# Mutational analysis of a minibinder against an N-end rule aminoacyl transferase domain protein

The target was an N-end rule aminoacyl transferase C-terminal domain-containing protein from Bacteroidota.

Target sequence: MFGPPVYYTADESGFKGPMLDALLSNGFYRMQHHVFTTNHTQFDVNSYMMPVIWLRLELAKVQESKSAQKIRKKCAKLQVTIKPAEITDEIRHLYSLYWEFVPFSTSEQCDEYLHDATLPNPFDSWMIEVRDHERLVAVGYFDKGLNSIAGILNFFDPEYQSYSLGKFLILCKMDHARAIGCSFYYTGYISTATEKFDYKLFPDINAIEVFLPLEKHWVPYTNYDKTMLEQYFFNGLV

Starting binder sequence: SRLEYLLQLAYMIAQMFRRNLPLSDEQFEEAYREIADFVRENSAGVSDEEFFERLRPVLRELAEKYRKANGVKLIKF

This is the structural model for those sequences.
């Protein structure tokens, strides 16, 4: 259904622990310091508006591919640290290198994905730092619930392109979510209108679930294809 | 602007009609024009919630029109 987005602003309790789990499982996602639900977006000023299909990984079902094992082996010497989210000058510098590298329009400052200067941060926000000795080479931000995490943003040093650090950050977030006892990792969306976001089906398409907004429940992605999901959304219009 | 947003949404909806009914190029242009005209004529001074409530029956009527014209049967999900 392509009705207006629905937004919530946090009360004093915020969007933490079981509250975040409930919001994510009901199809609400982070927008700066709010949560909202929507079934369409325009991902940059030059794109057409497109339908979106929200995804999550069922962590217990993930079976690692050989490509994931290869990425882990290549990145094995890198140091991985998980800590409360912060935005330092070092991190802003890394993001500026990434921003100049990517071929699509995005915010020039990582702060704009994570920050609303008018509101306190209602999320339990964390980050992954990846270092090659003293050099910061990748950063990934996520919000933590009790039974789930939600990815916000990944970026990396373009000189490490051969390491597949974007995918490595996904694996690191998955490892952390498992280690703290989570069942779900919410990875964002794909679209029926483009293949641009299909990299989010990594690392295991068989562990991906999609949100059906009319039924308000999650179903295995492999029970569908994009044509069936497109027909589902079309039938919801009429 | 809000109007530009709603017109882009109208275009997305017309493309979904094109893919699912399907529509010919002429039918697509007609469908987009009708949805865009509805947006222009009915969105000012109306909340998003009220506007989308008014839009839904228009889309339903358009879908039925093209299903009949093209012989397409509704596919249940």
């Amino acid at each position: 259904m392509f009705g207006p987005p629905v937004y919530y602003t946090a009360d004093e309790s915020g969007f933490k622990g079981p509250m975040l789990d409930a919001l994510l499982s009901n199809g609400f996602y982070r927008m700066q310091h709010h949560v909202f639900t929507t079934n369409h977006t325009q991902f940059d000023v030059n794109s057409y508006m497109m339908p979106v299909i929200w995804l999550r990984l069922e962590l217990a079902k993930v079976q690692e591919s050989k490509s994931a094992q290869k990425i882990r082996k290549k990145c094995a010497k890198l140091q991985v640290t998980i800590k409360p989210a912060e935005i330092t000058d070092e991190i802003r510098h890394l993001y500026s290198l990434y921003w100049e590298f990517v071929p699509f329009s995005t915010s020039e400052q990582c702060d704009e994905y994570l920050h609303d200067a008018t509101l306190p941060n209602p999320f339990d926000s964390w980050m992954i730092e990846v270092r090659d000795h003293e050099r910061l080479v990748a950063v990934g931000y996520f919000d933590k619930g009790l039974n789930s995490i939600a990815g916000i943003l990944n970026f990396f040093d373009p000189e490490y392109q051969s390491y597949s650090l974007g995918k490595f950050l996904i694996l690191c977030k998955m490892d952390h979510a498992r280690a703290i006892g989570c069942s779900f990792y919410y990875t964002g969306y794909i679209s029926t209108a483009t293949e641009k976001f299909d990299y989010k089906l990594f690392p295991d398409i068989n562990a991906i679930e999609v949100f059906l907004p009319l039924e308000k429940h999650w179903v295995p992605y492999t029970n569908y294809d994009k044509t069936m999901l497109e027909q589902y959304f079309f039938n919801g219009l009429v | 602007s809000r109007l530009e947003y709603l017109l882009q949404l109208a275009y997305m909806i017309a493309q979904m009609f094109r893919r699912n009914l399907p529509l010919s190029d002429e039918q697509f242009e007609e469908a987009y024009r009708e949805i865009a005209d509805f947006v222009r004529e009915n969105s000012a001074g109306v909340s998003d919630e009220e506007f989308f409530e008014r839009l839904r029956p228009v889309l339903r009527e358009l879908a039925e029109k093209y299903r009949k014209a093209n012989g397409v049967k509704l596919i249940k999900f």

All structures and binding effects described here were predicted computationally, and none was measured.

## Step 1: isoleucine in place of both Met12 and Phe77

In the starting binder, Met12 on helix 1 lay against target residues Phe2, His40, Met49, Met50 and Pro51, while the terminal Phe77 grazed target Tyr232 and Asn235. With isoleucine at both positions, computed binding went down sharply, and the starting design remained the current lead. The variant could not be placed reliably on the target. Isoleucine may lack the reach needed at position 12, although the two mutations were not separated.

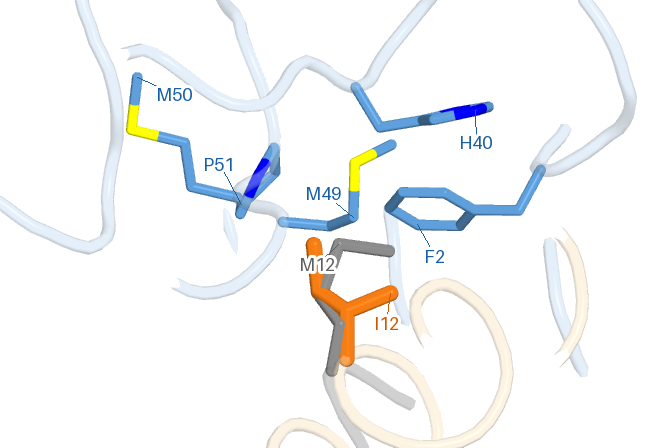
Isoleucine (orange) in place of binder Met12 (gray), with target Phe2, His40, Met49, Met50 and Pro51 in blue. In every panel, a dashed line is a polar contact in that particular model; a bond that most other predictions lack is treated as absent in the text.

## Step 2: glutamine in place of Leu9

Leu9, on binder helix 1, rested against target His40 and Met49. The glutamine variant underperformed the current lead in silico and was dropped. The binder shifted, leaving its Gln9 only brushing target Tyr48. Binder Tyr5 lost its hydrogen bond to target His40, and target Met49 now met binder Ile13 and Met16. A nonpolar side chain at position 9 probably helps hold the helix in register.

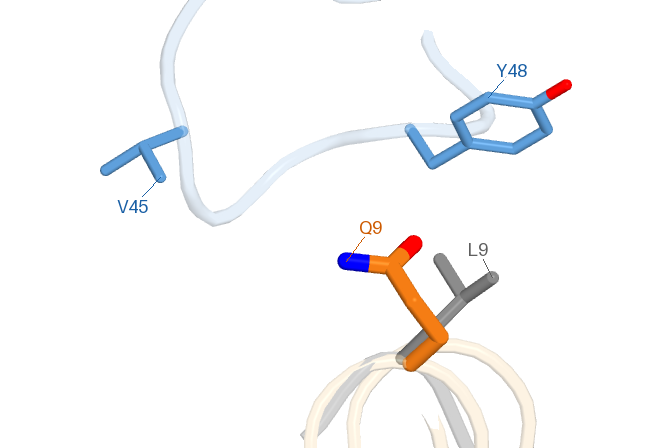
Glutamine in place of binder Leu9, with target Val45 and Tyr48 and the old binder superimposed on the new pose.

## Step 3: tryptophan in place of Met16 and valine in place of Phe17

On binder helix 1, Met16 contacted target Phe2, Phe233, Phe234 and Leu237, and its neighbour Phe17 met target Phe234 and Val238. The predicted effect of mutating both was strongly negative, so neither mutation was kept. No dependable binding mode emerged. Tryptophan may have crowded this hydrophobic patch, valine may have left part of it uncovered, or both.

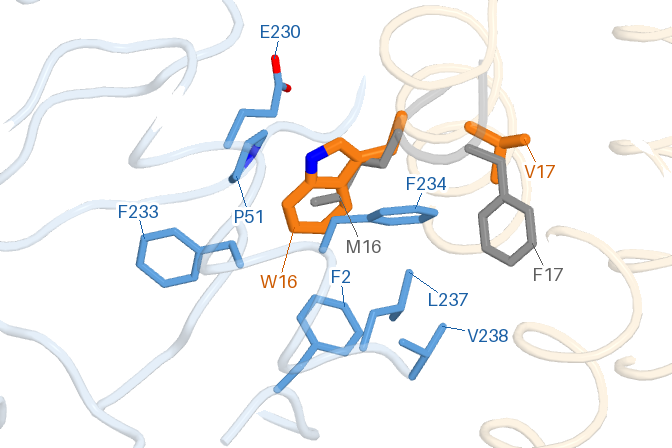
Tryptophan and valine in place of binder Met16 and Phe17, with target Phe2, Phe233, Phe234, Leu237 and Val238.

## Step 4: proline in place of Leu21

Binder Leu21, late in helix 1, leaned on the ring of target Phe234. Proline sent computed binding far down, and the current lead stood. The geometry of the complex became uncertain. Because proline lacks an amide hydrogen and restricts the backbone, it may have distorted the helix as well as removing a hydrophobic contact.

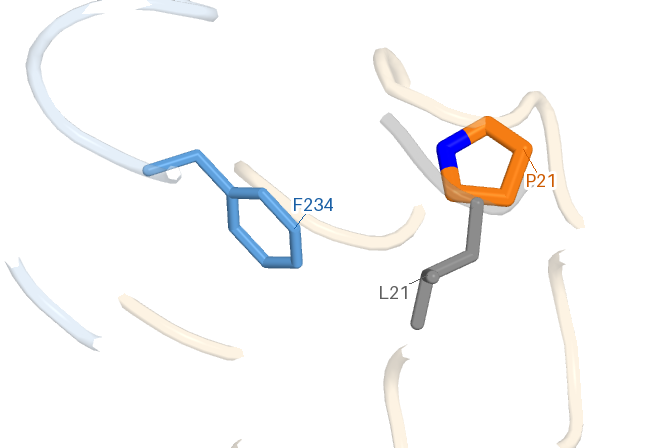
Proline in place of binder Leu21, with target Phe234.

## Step 5: lysine in place of Arg60

From binder helix 3, Arg60 donated a hydrogen bond to the backbone of target Val238. Lysine left computed binding essentially unchanged, and arginine was retained. Binder Lys60 lay against the same valine without the hydrogen bond, which suggests that this bond was dispensable.

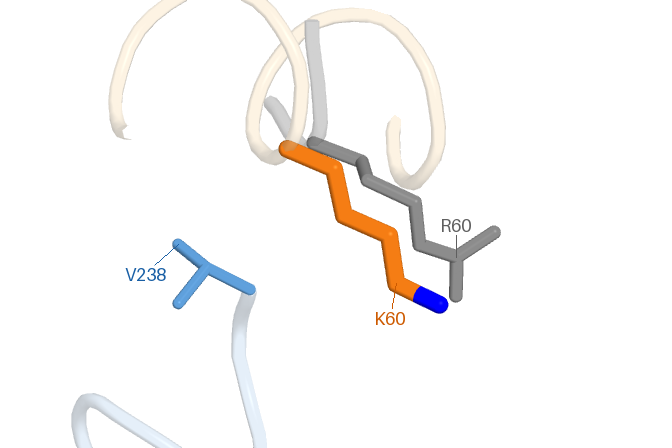
Lysine in place of binder Arg60, with target Val238.

## Step 6: tryptophan in place of Met12

Binder Met12, seated among target Phe2, His40, Met49, Met50 and Pro51, was next mutated alone. The predicted effect of tryptophan was negative, and methionine stayed. The variant had no well-defined position on the target. A broad, rigid ring probably fits this site less well than a flexible, unbranched chain.

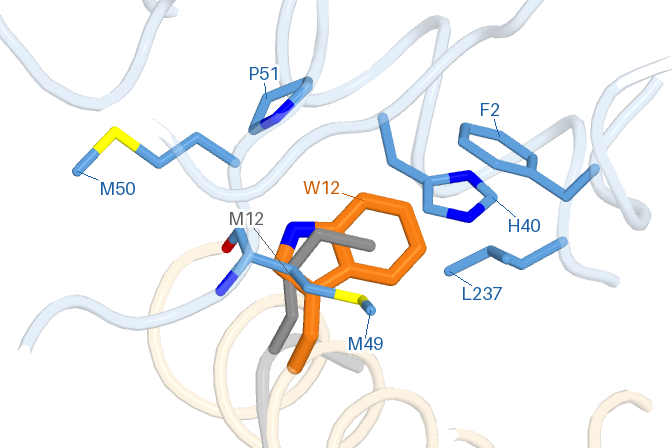
Tryptophan in place of binder Met12, with target Phe2, His40, Met49, Met50, Pro51 and Leu237.

## Step 7: isoleucine in place of Met12 and tyrosine in place of Asn20

This step altered binder Met12, in its site among the target loops, together with binder Asn20, which hydrogen-bonded to target Glu230 and touched target Phe234. The variant greatly underperformed the current lead in silico and was set aside. Its placement was too uncertain for contacts to be assigned. Both variants carrying Ile12 had now fared very poorly, which casts suspicion on that residue without isolating it.

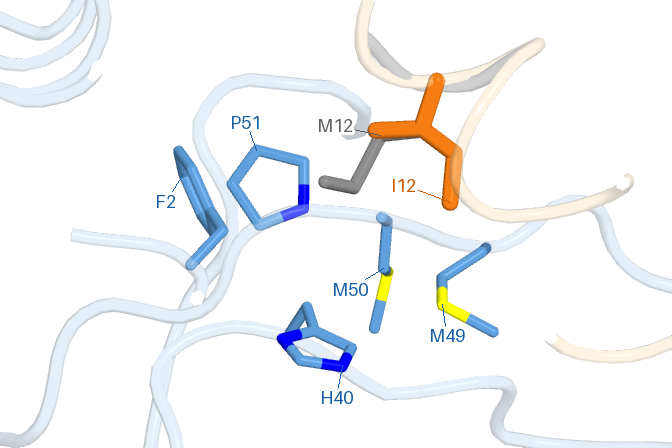
Isoleucine in place of binder Met12, superimposed on the earlier pose, with target Phe2, His40, Met49, Met50 and Pro51.

## Step 8: methionine in place of Phe52

Phe52, on binder helix 3, lay over Gly3 and Pro4 near the target's N terminus. Computed binding went up with methionine, and this variant became the current lead. Binder Met52 touched only target Gly3, so added contacts do not explain the gain. Its flexible chain may settle more easily beside the target loop.

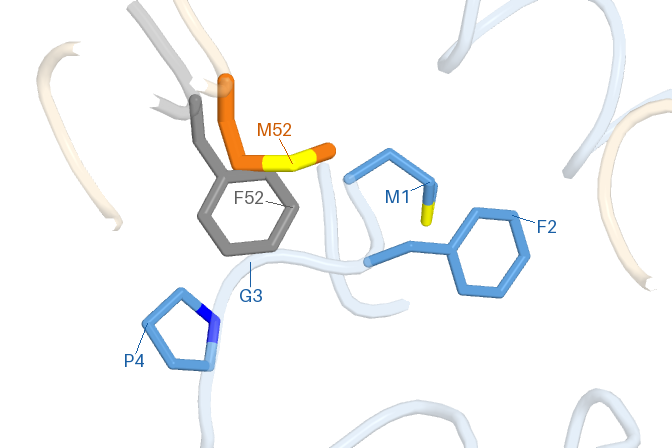
Methionine in place of binder Phe52, with target Met1, Phe2, Gly3 and Pro4.

## Step 9: methionine in place of Asn20 and tryptophan in place of Met52

In the current lead, Asn20 hydrogen-bonded to target Glu230 and touched target Phe234, while binder Met52 met target Gly3. Together the mutations had a roughly neutral predicted effect and were not carried forward. Binder Met20 lay along target Glu230, Gln231 and Phe234, and binder Trp52 reached target Phe2, Gly3 and Leu237. The broader contact brought no net benefit. Both positions may tolerate these residues, or opposing effects may have cancelled.

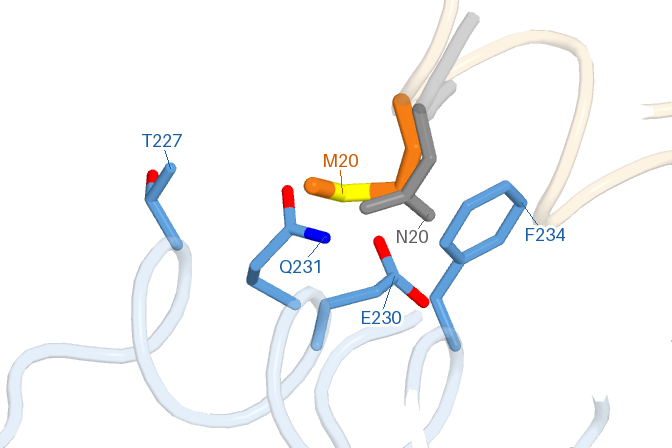
Methionine in place of binder Asn20, with target Thr227, Glu230, Gln231 and Phe234.

## Step 10: valine in place of Phe77

The terminal Phe77 of the current lead rested on target Met228, Gln231 and Tyr232. The valine variant performed about equally in silico, and phenylalanine was kept. Binder Val77 made no persistent contact with the target, so the aromatic ring at this position probably contributed little.

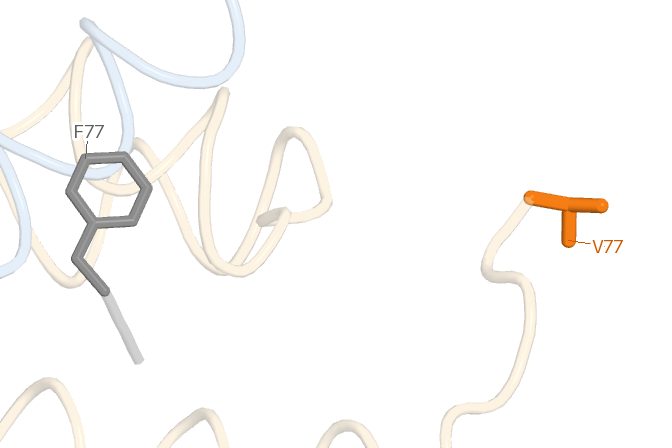
Valine in place of binder Phe77, with the old binder superimposed on the new pose and no target residue near enough to draw.

## Step 11: glycine in place of Met16

Binder Met16 now lay against target Phe2, Glu230, Phe233 and Phe234. On removal of its side chain, computed binding went down steeply, and the mutation was discarded. No reliable arrangement of the two chains was found. Glycine probably left the hydrophobic site empty, and its flexibility may also have destabilised helix 1.

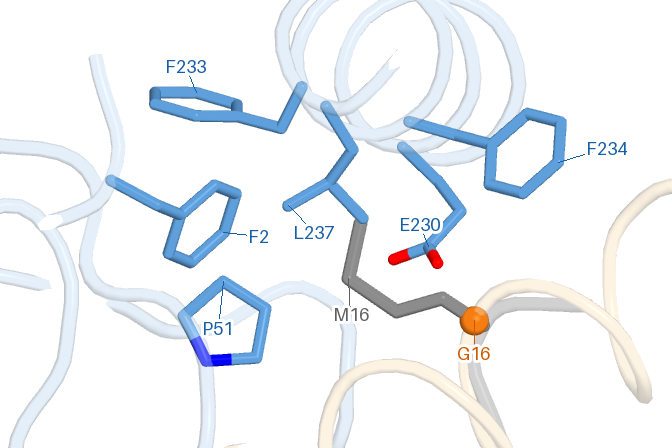
Glycine in place of binder Met16, with target Phe2, Pro51, Glu230, Phe233, Phe234 and Leu237.

## Step 12: isoleucine in place of Met16

The same binder methionine, bordered by target Phe2, Glu230, Phe233 and Phe234, was exchanged for a branched side chain. This variant outperformed the current lead in silico by a wide margin and succeeded it, carrying both Ile16 and Met52. Binder Ile16 contacted target Phe2, Phe234 and Leu237. Elsewhere, binder Arg19 and Arg56 gained contacts with target Glu230 and Val238, respectively, while binder Asn20 lost its hydrogen bond to that glutamate. The compact, less flexible isoleucine probably matches this hydrophobic site more closely than methionine does.

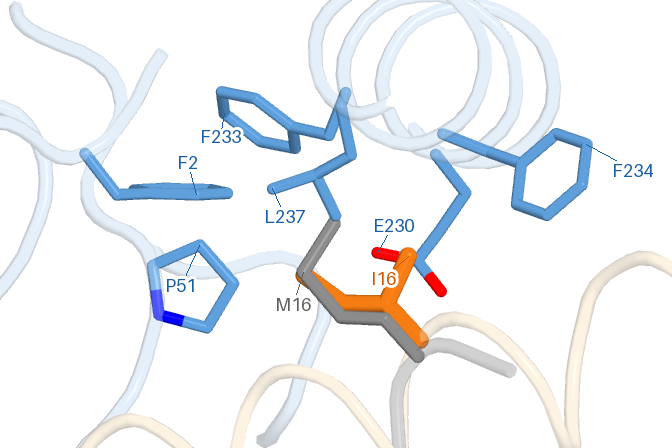
Isoleucine in place of binder Met16, with target Phe2, Pro51, Glu230, Phe233, Phe234 and Leu237.

## Step 13: valine in place of Gln8 and glutamine in place of Glu49

Gln8 on binder helix 1 touched target Met49, and Glu49 on binder helix 3 made glancing contact with target Pro4. The pair had a large negative predicted effect and was rejected. Binder Val8 met target Tyr48 and Met49, whereas binder Gln49 had no lasting target partner. Binder Arg19 no longer lay against target Glu230, but other contacts appeared, so the contacts do not readily explain the decline. Valine's low helix propensity or the lost negative charge could have contributed.

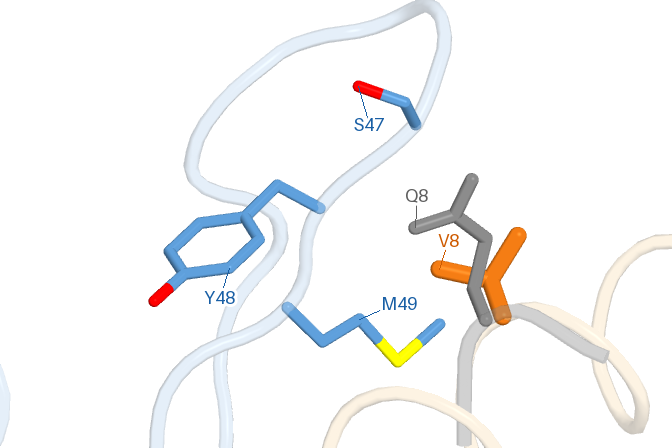
Valine in place of binder Gln8, with target Ser47, Tyr48 and Met49.

## Step 14: tyrosine in place of Leu59 and proline in place of Arg60

On binder helix 3, Leu59 sat against target Leu237, and the adjacent Arg60 hydrogen-bonded to the backbone of target Val238. In silico, the double mutant underperformed severely, leaving the current lead unchanged. It could not be positioned with confidence. Since lysine had been tolerated at position 60, disruption of the helix by proline is a likelier cause than the missing hydrogen bond, though the bulkier tyrosine may share responsibility.

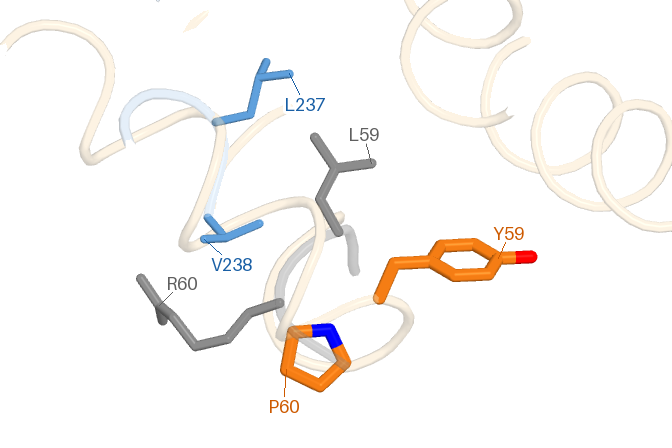
Tyrosine and proline in place of binder Leu59 and Arg60, superimposed on the earlier pose, with target Leu237 and Val238.

## Step 15: phenylalanine in place of Ile16

Binder Ile16 occupied the space between target Phe2, Phe234 and Leu237. Computed binding went far down with phenylalanine, so isoleucine was retained. The ring kept target Phe2 and Leu237 as partners and reached target Pro51, Glu230 and Phe233, but lost target Phe234. The contacts gained by binder Arg19 and Arg56 in step 12 also disappeared. The larger residue may have prevented its neighbours from seating closely, despite touching more of the target itself.

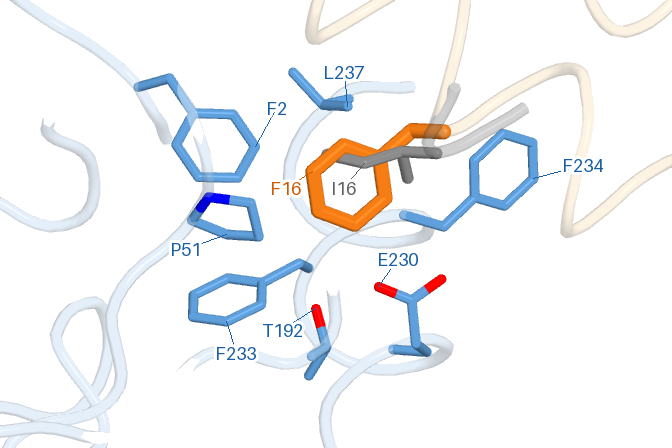
Phenylalanine in place of binder Ile16, with target Phe2, Pro51, Glu230, Phe233, Phe234 and Leu237.

## Step 16: tryptophan in place of Ile13 and arginine in place of Ile16

Both isoleucines of binder helix 1 touched target Leu237, and Ile16 also met target Phe2 and Phe234. The predicted effect was heavily negative, and both isoleucines stayed. The prediction gave no trustworthy complex. Burying arginine's charge among nonpolar residues would probably be costly, and tryptophan may have added crowding, but their shares cannot be distinguished.

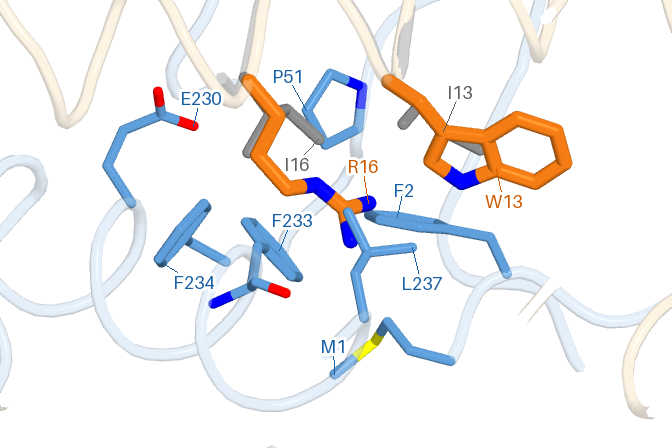
Tryptophan and arginine in place of binder Ile13 and Ile16, superimposed on the earlier pose, with target Phe2, Phe233, Phe234 and Leu237.

## Step 17: valine in place of Asn20 and leucine in place of Phe28

In this comparison, binder Asn20 touched target Glu230 and Phe234 and hydrogen-bonded to the glutamate's backbone. Phe28, on binder helix 2, had no consistent target contact. The predicted effect was positive, and the variant became the current lead. Binder Val20 lay against target Glu230, Gln231 and Phe234, while binder Leu28 stayed out of the interface. Binder Ile16 gained contacts with target Pro51 and Glu230, and binder Tyr5 settled against target His40. Nonpolar contact at position 20 may have compensated for the hydrogen bond, although Leu28 could also have helped by altering the binder's own packing.

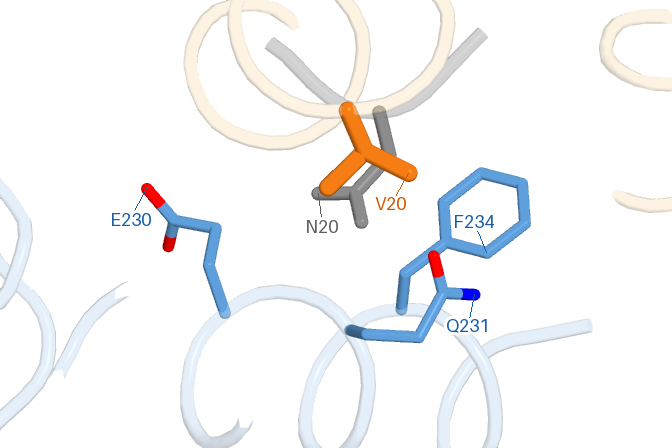
Valine in place of binder Asn20, with target Glu230, Gln231 and Phe234.

## The design with Ile16, Val20, Leu28 and Met52

The best design of the series came from step 17 and greatly outperformed the starting binder in silico, with a confidently predicted interface. It carried isoleucine in place of Met16, valine in place of Asn20, leucine in place of Phe28 and methionine in place of Phe52.

Final binder sequence: SRLEYLLQLAYMIAQIFRRVLPLSDEQLEEAYREIADFVRENSAGVSDEEFMERLRPVLRELAEKYRKANGVKLIKF

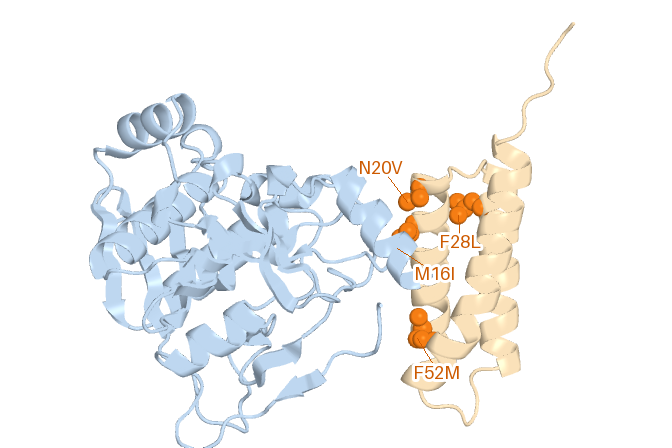
The final complex, with the target in pale blue, the binder in pale orange and the side chains that differ from the start as orange spheres.

## What the predictions favoured against this target

The predictions favoured a largely hydrophobic face on binder helix 1, spanning the target's loop residues Phe2, His40 and Met49 and its helical residues Phe234 and Leu237. Shape mattered most clearly at binder position 16, where isoleucine was much preferred to methionine, and glycine and phenylalanine were strongly disfavoured. Of the binder residues compared, flexible methionine did best at position 12, and leucine at positions 9 and 21. Binder Tyr5, Ile13 and Phe17 extended this face, though none was mutated alone. Position 20 appeared not to need a hydrogen bond, and valine there was favoured together with Leu28.

On binder helix 3, methionine was preferred to phenylalanine at position 52, while Arg56, Leu59 and Arg60 met the target's C-terminal residues. Lysine was tolerated at binder position 60, as was valine at position 77.

The predictions argued against proline in the contacting helices, polar or charged residues at binder positions 9 and 16, and bulky aromatic rings at positions 12 and 16, although some of this evidence came from paired mutations. Combining binder Val8 with Gln49 was also strongly disfavoured. Overall, computed binding appeared to depend more on how well a side chain fitted its site than on how much of the target it touched.